# Designing a minibinder against 5-carboxymethyl-2-hydroxymuconate Delta-isomerase

The target is 5-carboxymethyl-2-hydroxymuconate Delta-isomerase from Rhodobacterales.

Target sequence: MPHIVVEYAGLDLPEGLIEALTEAMAAHPEVPETAVKLRAYRADSFRLLSGETAFVNVTLRLMDTRPEVQHMELADAALAVLETHLPGSCALGVETASIPRSSFRKRGGLSEA

Starting binder sequence: GDTLRLEVDGKPVEIPYDDDDVAEMKKRPVKETFTLDGVEYRLTFFLIEREEVLDDGRRVLRRTWRLKVKPLDGSKEPKVKVDPPTQDIPLDN

Computed backbone of the complex, before any changes:
């Protein structure tokens, strides 16, 4: 982990954004490259009271064993990627969610332990 | 040109970069290789810029370097520091 969840509406995600987001997370010294996973969801319906015509919101799902400074560093990196790929008419947000390690279970392919 | 200064296991390394490099590394991480003491390394680096308002009200563009160094021969990952890790560029007037 991290898992990157992208929620958006009002535009198509630009070419290269998903790649840049995953790469920006993997560039952090404390993030194993093979642990980074991303999925994106377009909202069927949306409304923004700000007058902006689109939004992209990113949730970084991180183990609760990571110190808060890593949450901030990863969120800063994610927002920087969004700002360089998306127009100013697009509302942007990044948040982190702490996932309890004690209840997390996973299986990856045949090589993971 | 500018120079990225880092320490790899306490040894100094300088990596040149230019304005085209800055433009690219603001969008996504950039990868380069360098050699130190006969070992080749992959440097992955990313530049985060954000407008900040200082305590005295001045506006700056805070430039922060994020980087990762891996040896290409499969040896242990080194301890890495960047100097300076952040830089404030004045935006006011």
């Amino acid at each position: 982990m991290p898992h990157i969840v992208v929620e958006y509406a009002g535009l198509d995600l630009p070419e290269g954004l998903i790649e840049a987001l995953t790469e920006a997370m993997a560039a952090h010294p404390e993030v194993p490259e093979t642990a980074v996973k991303l999925r994106a969801y377009r909202a069927d319906s949306f409304r923004l009271l700000s007058g902006e015509t689109a939004f992209v919101n990113v949730t970084l799902r991180l183990m609760d064993t990571r110190p808060e400074v890593q949450h901030m560093e990863l969120a800063d990196a994610a927002l920087a990627v969004l700002e360089t790929h998306l127009p100013g008419s697009c509302a942007l947000g990044v948040e982190t969610a702490s996932i309890p390690r004690s209840s997390f279970r996973k299986r990856g392919g045949l090589s993971e332990a | 040109g500018d120079t990225l200064r880092l320490e790899v296991d306490g040894k100094p390394v300088e990596i040149p970069y230019d304005d085209d490099d800055v433009a690219e590394m603001k969008k996504r991480p950039v990868k380069e290789t360098f050699t130190l003491d006969g070992v080749e390394y992959r440097l992955t680096f990313f530049l985060i810029e954000r407008e900040e308002v200082l305590d005295d009200g001045r506006r700056v563009l805070r430039r922060t370097w994020r980087l990762k160094v891996k040896p290409l021969d499969g040896s242990k990952e080194p301890k890495v520091k960047v100097d300076p890790p952040t830089q404030d560029i004045p935006l006011d007037n």

Nobody has measured binding here: the structures and the effects of mutations alike are outputs of a structure prediction model.

## Ile48Leu

Variant Ile48Leu: a large loss of predicted affinity. The starting design remains the incumbent. Ile48 lies on the binder's strand 4, where its side chain rests against the target's Asp76, Ala77 and Ala80. With leucine, the model no longer settles on a trustworthy placement, so no replacement contacts can be read. Leucine has the same size and greasiness as isoleucine but branches further from the backbone, so side-chain shape is probably what matters here.

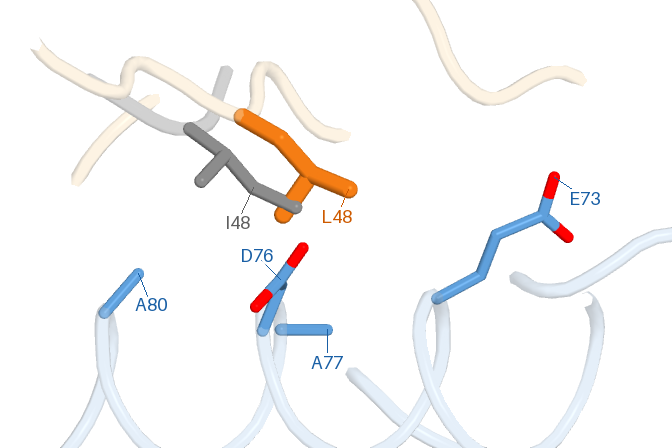
Binder mutation Ile48Leu, with the old side chain in gray, the new one in orange, and the target's Glu73, Asp76, Ala77 and Ala80 in blue. The close-ups each come from a single predicted structure, whose polar contacts are dashed; a bond that most other predictions lack is treated as absent in the text.

## Arg28Asn/Arg66Thr/Lys68Met

If we introduce Arg28Asn/Arg66Thr/Lys68Met, what we will see is much looser binding, according to the model. The incumbent stands. In it, loop residue Arg28 pairs with the target's Glu23 and lies against Ala20. On strand 5, Arg66 lies along Glu73, while the Lys68 side chain hydrogen-bonds to the backbone of Ala26 and Val31. The variant's interface is not reliably resolved. All three mutations remove a positive charge, which may hurt beside acidic target residues, but their separate shares are unknown.

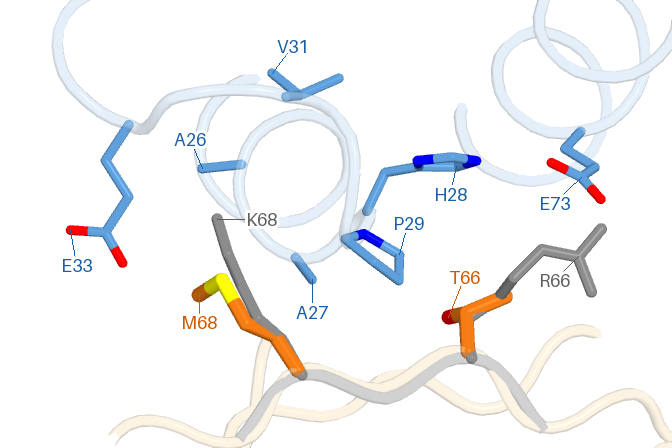
Binder mutations Lys68Met and Arg66Thr, laid onto the earlier design's pose, near the target's Ala26, Ala27, His28, Pro29, Val31, Glu33 and Glu73.

## Val13Leu/Lys27Glu/Pro84Leu

Consequence of Val13Leu/Lys27Glu/Pro84Leu: severely weakened binding, as predicted. The incumbent is unchanged. Val13, on strand 2, and Pro84, in a loop, have no steady contact with the target. Lys27, on helix 1, makes only light contact with the target's Ala20, Val81, Thr84 and His85. The model gives no dependable position for the variant. Reversing the charge at 27 is the only change at the interface itself, but these contacts cannot show whether it is responsible.

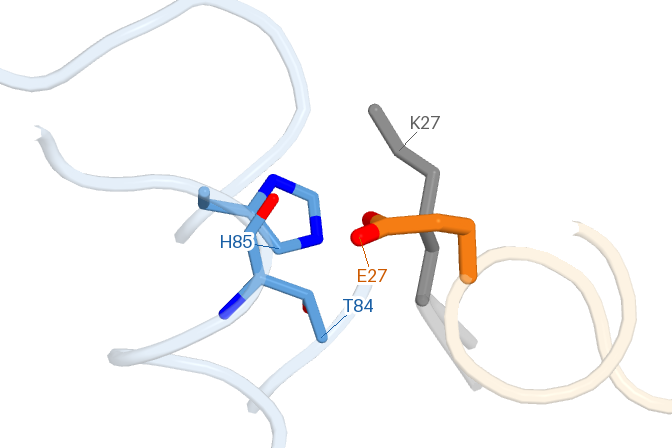
Binder mutation Lys27Glu, laid onto the earlier design's pose, near the target's Thr84 and His85.

## Lys27Ile/Pro29Val/Arg66Lys

Seemingly, the Lys27Ile/Pro29Val/Arg66Lys variant's affinity for the target, compared with that of the incumbent, is far lower; this too is a prediction. The incumbent is kept. Pro29 sits in the loop after helix 1 and nestles against the target's Glu23, Ala24 and Ala27. Lys27 touches its neighbors lightly, and Arg66 lies against Glu73. None of the new contacts can be trusted. Valine lacks proline's rigid ring, which could loosen the loop, but the mutations were made together and no single one can be blamed.

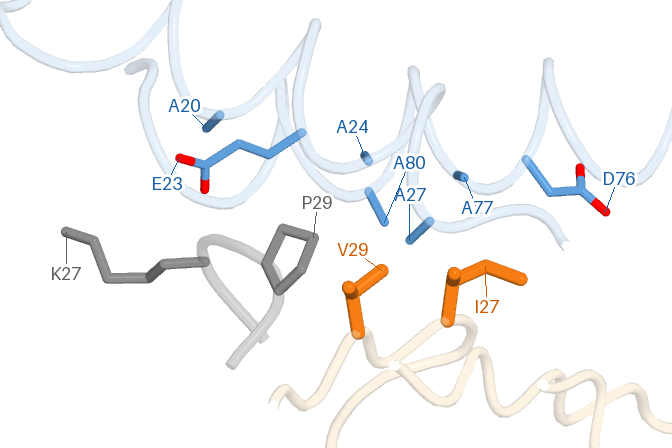
Binder mutations Pro29Val and Lys27Ile near the target's Ala20, Glu23, Ala24, Ala27, Asp76, Ala77 and Ala80.

## Lys68Ser

If the binder is given Lys68Ser, it will likely bind the target much worse, by the model's estimate. The incumbent remains in place. This mutation stands alone, so the effect belongs to position 68. The long lysine side chain on strand 5 hydrogen-bonds to the backbone of the target's Ala26 and Val31 and covers Ala27 and Pro29. Serine is polar but much shorter, and probably cannot span the same distance. The model finds no firm arrangement for it.

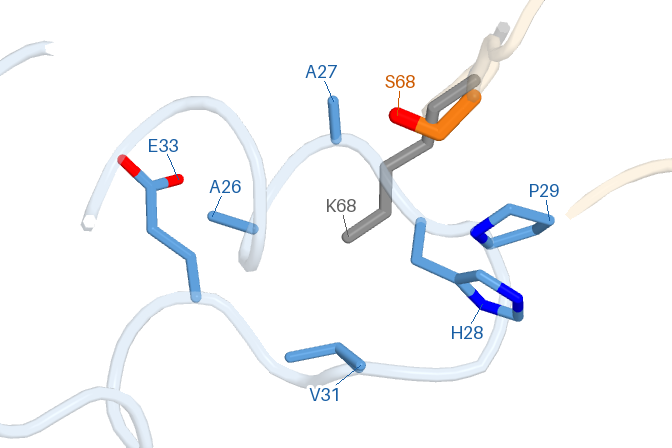
Binder mutation Lys68Ser near the target's Ala26, Ala27, His28, Pro29, Val31 and Glu33.

## Arg66Met

Variant Arg66Met: a gain in predicted affinity. It becomes the new incumbent. Arg66, on strand 5, lies against the target's Glu73. Met66 turns instead to Ala27, His28 and Ala77. An uncharged, flexible side chain probably suits this largely nonpolar patch better than a charged one, and the exchange costs no listed salt bridge: arginine's contact with Glu73 was packing only.

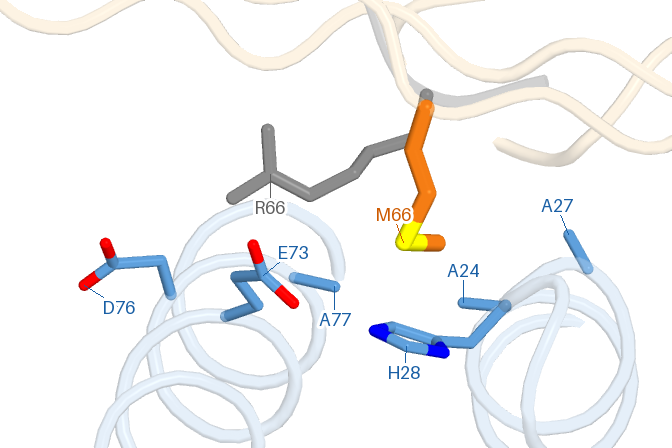
Binder mutation Arg66Met near the target's Ala24, Ala27, His28, Glu73, Asp76 and Ala77.

## Lys27Arg/Arg50Lys/Lys79Glu

If we introduce Lys27Arg/Arg50Lys/Lys79Glu, what we will see is tighter binding in the model's estimate. This design takes over as the incumbent. On helix 1, Lys27 lies against the target's His85; Arg27 keeps that contact and adds side-chain hydrogen bonds to His85 and to the backbone of Thr84. On strand 4, Lys50 preserves arginine's salt bridge with Asp76. Residue 79, in a loop, has no steady target contact either way, and Ile48 loses its contact with Ala80. The new hydrogen bonds are the likeliest source of the gain, though this design alone cannot prove it.

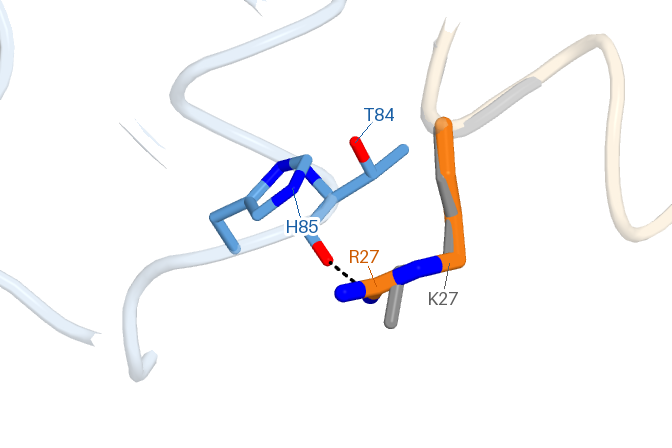
Binder mutation Lys27Arg near the target's Thr84 and His85.

## Glu77Gln

Consequence of Glu77Gln: preserved binding, as predicted. The incumbent carries on without this mutation. Residue 77 is in a loop of the binder and has no steady contact with the target as either glutamate or glutamine. Removing a negative charge this far from the interface probably leaves little for the target to feel.

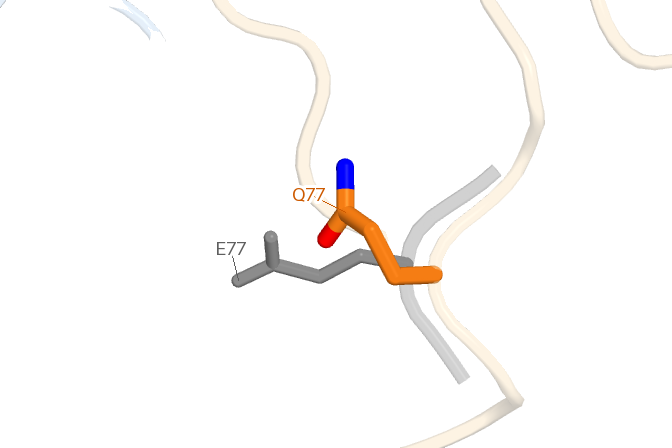
Binder mutation Glu77Gln, with no target residue close enough to be drawn.

## Arg27Lys

Seemingly, the Arg27Lys variant's affinity for the target, compared with that of the incumbent, is lower, again by prediction. The incumbent keeps its arginine. Lys27 still packs against the target's Thr84 and His85, but both of arginine's hydrogen bonds, to the Thr84 backbone and to His85, are gone. The positive charge is the same, so the lost hydrogen bonds probably matter more than charge alone. The result also supports a contribution from Arg27 to the incumbent's earlier gain.

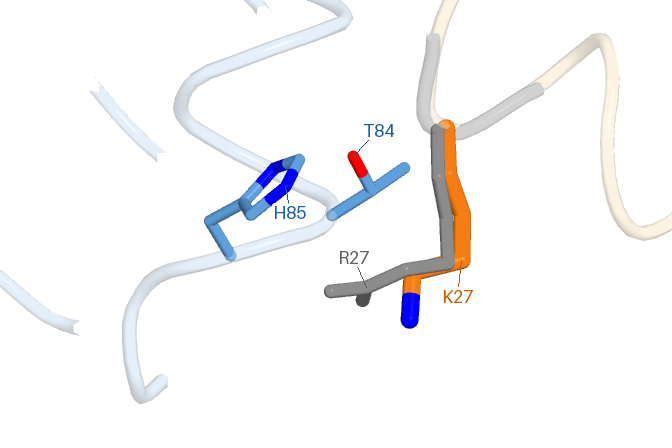
Binder mutation Arg27Lys near the target's Thr84 and His85.

## Arg27Glu

If the binder is given Arg27Glu, it will likely bind the target much worse, the model suggests. The incumbent is retained. Glu27 keeps some packing against the target's Thr84 but loses both hydrogen bonds and the contact with His85. Glutamate is shorter than arginine and carries the opposite charge, and either difference could contribute. As the mutation was made alone, the predicted loss can be assigned to this position.

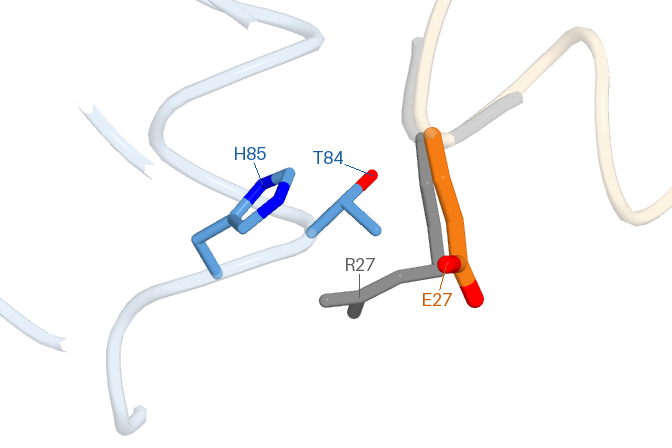
Binder mutation Arg27Glu near the target's Thr84 and His85.

## Arg42Glu

Variant Arg42Glu: parity in predicted affinity. The mutation is not carried forward. Arg42, on strand 4, forms a salt bridge with the target's Glu33, whereas Glu42 has no steady target contact. Losing an ion pair and placing two negative charges in the same region would ordinarily be expected to cost something. The contacts do not explain why the prediction holds level; perhaps this salt bridge contributes little.

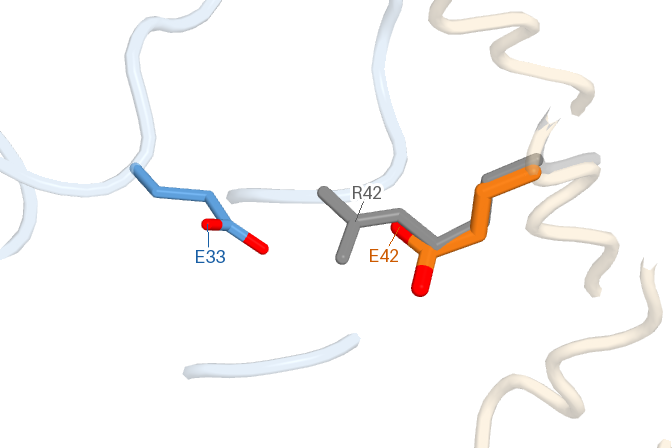
Binder mutation Arg42Glu near the target's Glu33.

## Arg28Thr/Leu67Lys/Lys70Arg

If we introduce Arg28Thr/Leu67Lys/Lys70Arg, what we will see is looser binding, as modelled. The incumbent stays. Thr28 still touches the target's Ala20 but gives up arginine's salt bridge with Glu23, which the binder's Lys31 now forms instead. On strand 5, Lys67 keeps leucine's faint contact with Ala27 and Pro29, and Arg70 gains salt bridges with Glu33 and Glu112. The new ion pairs evidently do not make up for the rest. Losing Arg28 is a plausible cause, but a charged residue at 67 may also contribute.

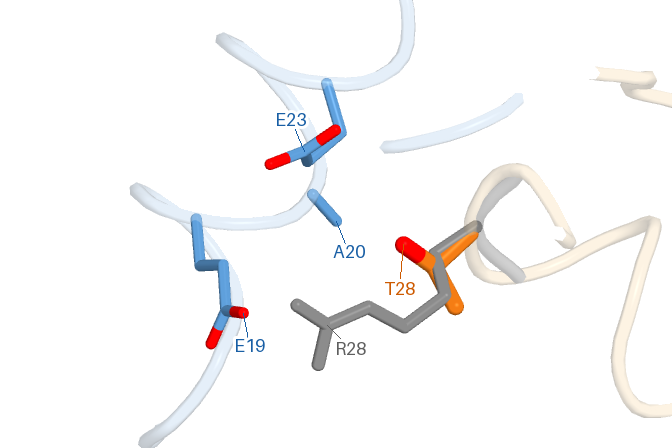
Binder mutation Arg28Thr near the target's Glu19, Ala20 and Glu23.

## Lys70Val

Consequence of Lys70Val: preserved binding, in the model's view. The incumbent continues with lysine. Lys70, on strand 5, makes only slight contact with the target's Glu33, and Val70 makes no steady contact at all. Although the mutation removes a positive charge near an acidic residue, the original contact was so light that there was probably little to lose.

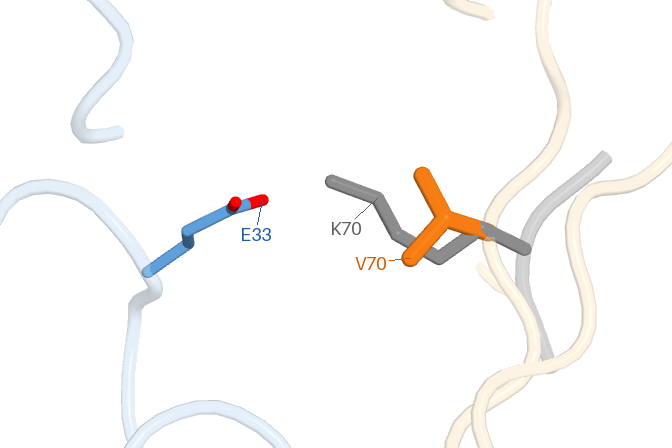
Binder mutation Lys70Val near the target's Glu33.

## Phe46Leu/Leu67Val/Glu77Gln

Seemingly, the Phe46Leu/Leu67Val/Glu77Gln variant's affinity for the target, compared with that of the incumbent, is higher, as computed. It becomes the new incumbent, with all three mutations. On strand 4, Phe46 covers the target's Ala24, Ala77, Ala80 and Val81; Leu46 keeps only Ala24 and Ala77. Val67 touches Ala27 and Pro29 as lightly as leucine did, and residue 77 remains off the interface. Since Glu77Gln alone made no difference, the gain probably comes from position 46, 67 or both. Fewer contacts do not explain it, though a smaller side chain may fit better among the alanines.

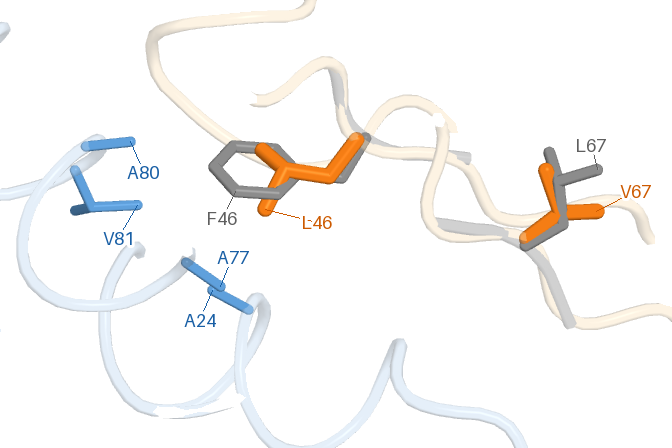
Binder mutations Phe46Leu and Leu67Val near the target's Ala24, Ala77, Ala80 and Val81.

## Thr64Ser

If the binder is given Thr64Ser, it will likely bind the target no differently. The incumbent is unchanged. Residue 64, on strand 5, has no steady target contact before or after. Small shifts appear elsewhere: Lys26 gains packing against the target's Thr84, Ile48 against Ala80 and Met66 against Glu73, while Arg27 loses its packing against Thr84. Serine is threonine without a methyl group, a small change that probably matters little away from the target.

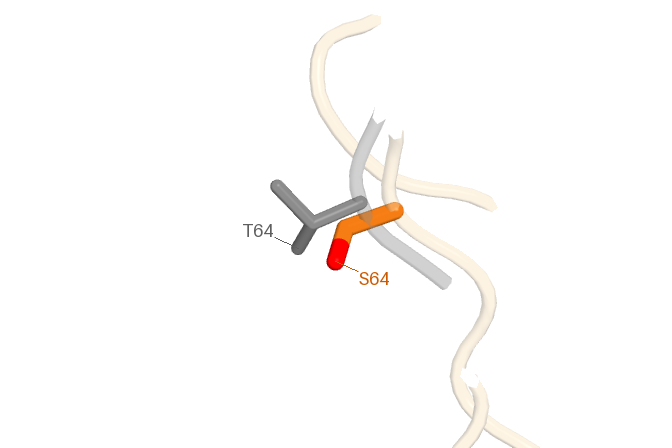
Binder mutation Thr64Ser, with no target residue close enough to be drawn.

## Arg42Gln/Leu46Ile/Lys70Pro

Variant Arg42Gln/Leu46Ile/Lys70Pro: a large loss of predicted affinity. The incumbent holds its place. There, Arg42 pairs with the target's Glu33, Leu46 rests on Ala24 and Ala77, and Lys70 lightly touches Glu112 and Ala113. The variant's pose is too uncertain to interpret. Glutamate at 42 and valine at 70 each left an earlier incumbent's predicted affinity level, so losing those native side chains need not be costly. Proline, which often disrupts strands, is one suspect and Ile46 another, but neither was tested alone.

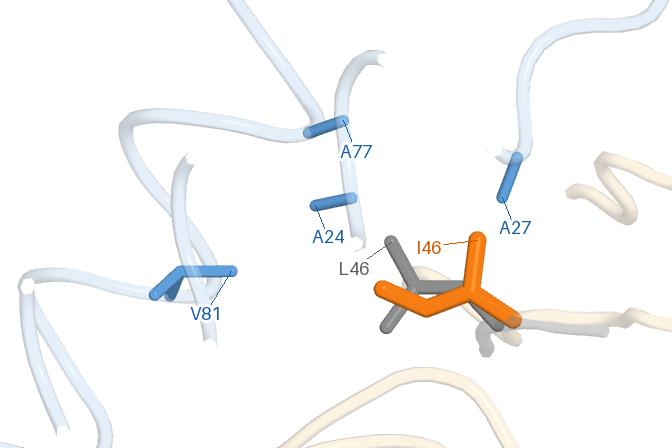
Binder mutation Leu46Ile near the target's Ala24, Ala27, Ala77 and Val81.

## Arg27Leu/Arg28His/Met66Tyr

If we introduce Arg27Leu/Arg28His/Met66Tyr, what we will see is much looser binding, on the model's evidence. The incumbent is kept. Its Arg27 hydrogen-bonds to the backbone of the target's Thr84, Arg28 pairs with Glu23, and Met66 lies against Ala27, His28 and Ala77. The model cannot place the variant with confidence. Leucine cannot replace arginine's hydrogen bond, and tyrosine is bulkier and more rigid than methionine. Either change could hurt, as could Arg28His, and the combination does not separate them.

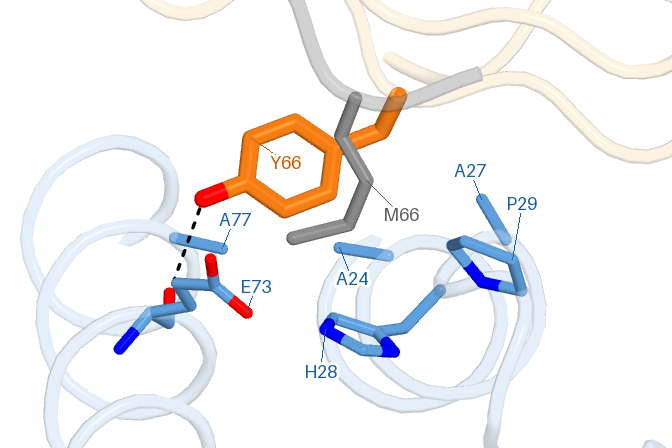
Binder mutation Met66Tyr near the target's Ala24, Ala27, His28, Pro29, Glu73 and Ala77.

## Val22Ala

Consequence of Val22Ala: preserved binding, by prediction. The mutation is not adopted. Residue 22 is on helix 1 and has no steady target contact as valine or alanine. Lys26, further along the helix, gains a hydrogen bond from its own backbone to the target's Thr84, yet the overall estimate does not move. Trimming a side chain that does not face the target probably has little direct effect.

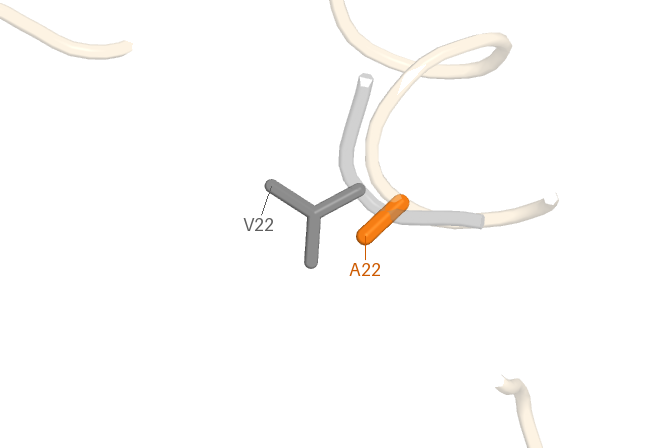
Binder mutation Val22Ala, with no target residue close enough to be drawn.

## The best design

The best design is the incumbent that arose with Phe46Leu/Leu67Val/Glu77Gln. It also carries Arg66Met and Lys27Arg/Arg50Lys/Lys79Glu, and its predicted affinity is far higher than that of the starting design.

Final binder sequence: GDTLRLEVDGKPVEIPYDDDDVAEMKRRPVKETFTLDGVEYRLTFLLIEKEEVLDDGRRVLRRTWMVKVKPLDGSKQPEVKVDPPTQDIPLDN

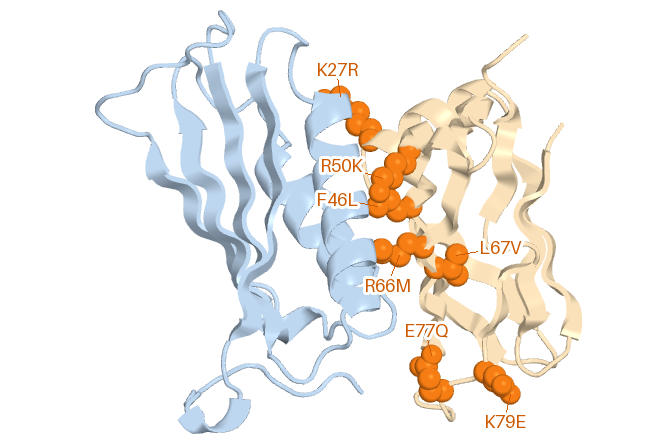
The whole final complex, with the target in pale blue, the binder in pale orange, and the side chains that differ from the starting design as orange spheres.

## What this target wants from a binder

The predictions favor a nonpolar center ringed by well-placed positive charges. At the center, strand 4 and strand 5 of the binder meet the target's alanine-rich helices. Position 48 favors isoleucine; even leucine is predicted to be costly. Position 66 favors methionine over arginine, and tyrosine there is suspect, though tried only in company. Leucine at 46 belongs to the best design, but its benefit is not separated from that of Val67. Thr44 adds contact with the target's Ala27 and was never varied.

Around this center, the clearest preference is for arginine at 27, which reaches the target's Thr84 backbone. Lysine is predicted to be worse and glutamate much worse. Lysine at 68 also appears important: its side chain reaches the backbone of the target's Ala26, His28 and Val31, and serine is a poor substitute. Lys50 keeps a salt bridge with Asp76, but its own effect was not isolated.

Arg28 pairs with Glu23, and Pro29 fits against Glu23, Ala24 and Ala27. Every variant that replaced either residue was predicted to be worse, but always alongside other mutations, so keeping both is prudent rather than proven. Arg42 is less critical despite its salt bridge with Glu33, since glutamate gave level predicted affinity. Position 70 tolerates valine, while proline there remains a risk.

The predictions therefore advise against short or negatively charged replacements for the key basic residues at 27 and 68, and against altering the shape of Ile48. They also caution against counting contacts: new salt bridges accompanied a predicted loss, and a leucine with fewer contacts than phenylalanine accompanied a predicted gain.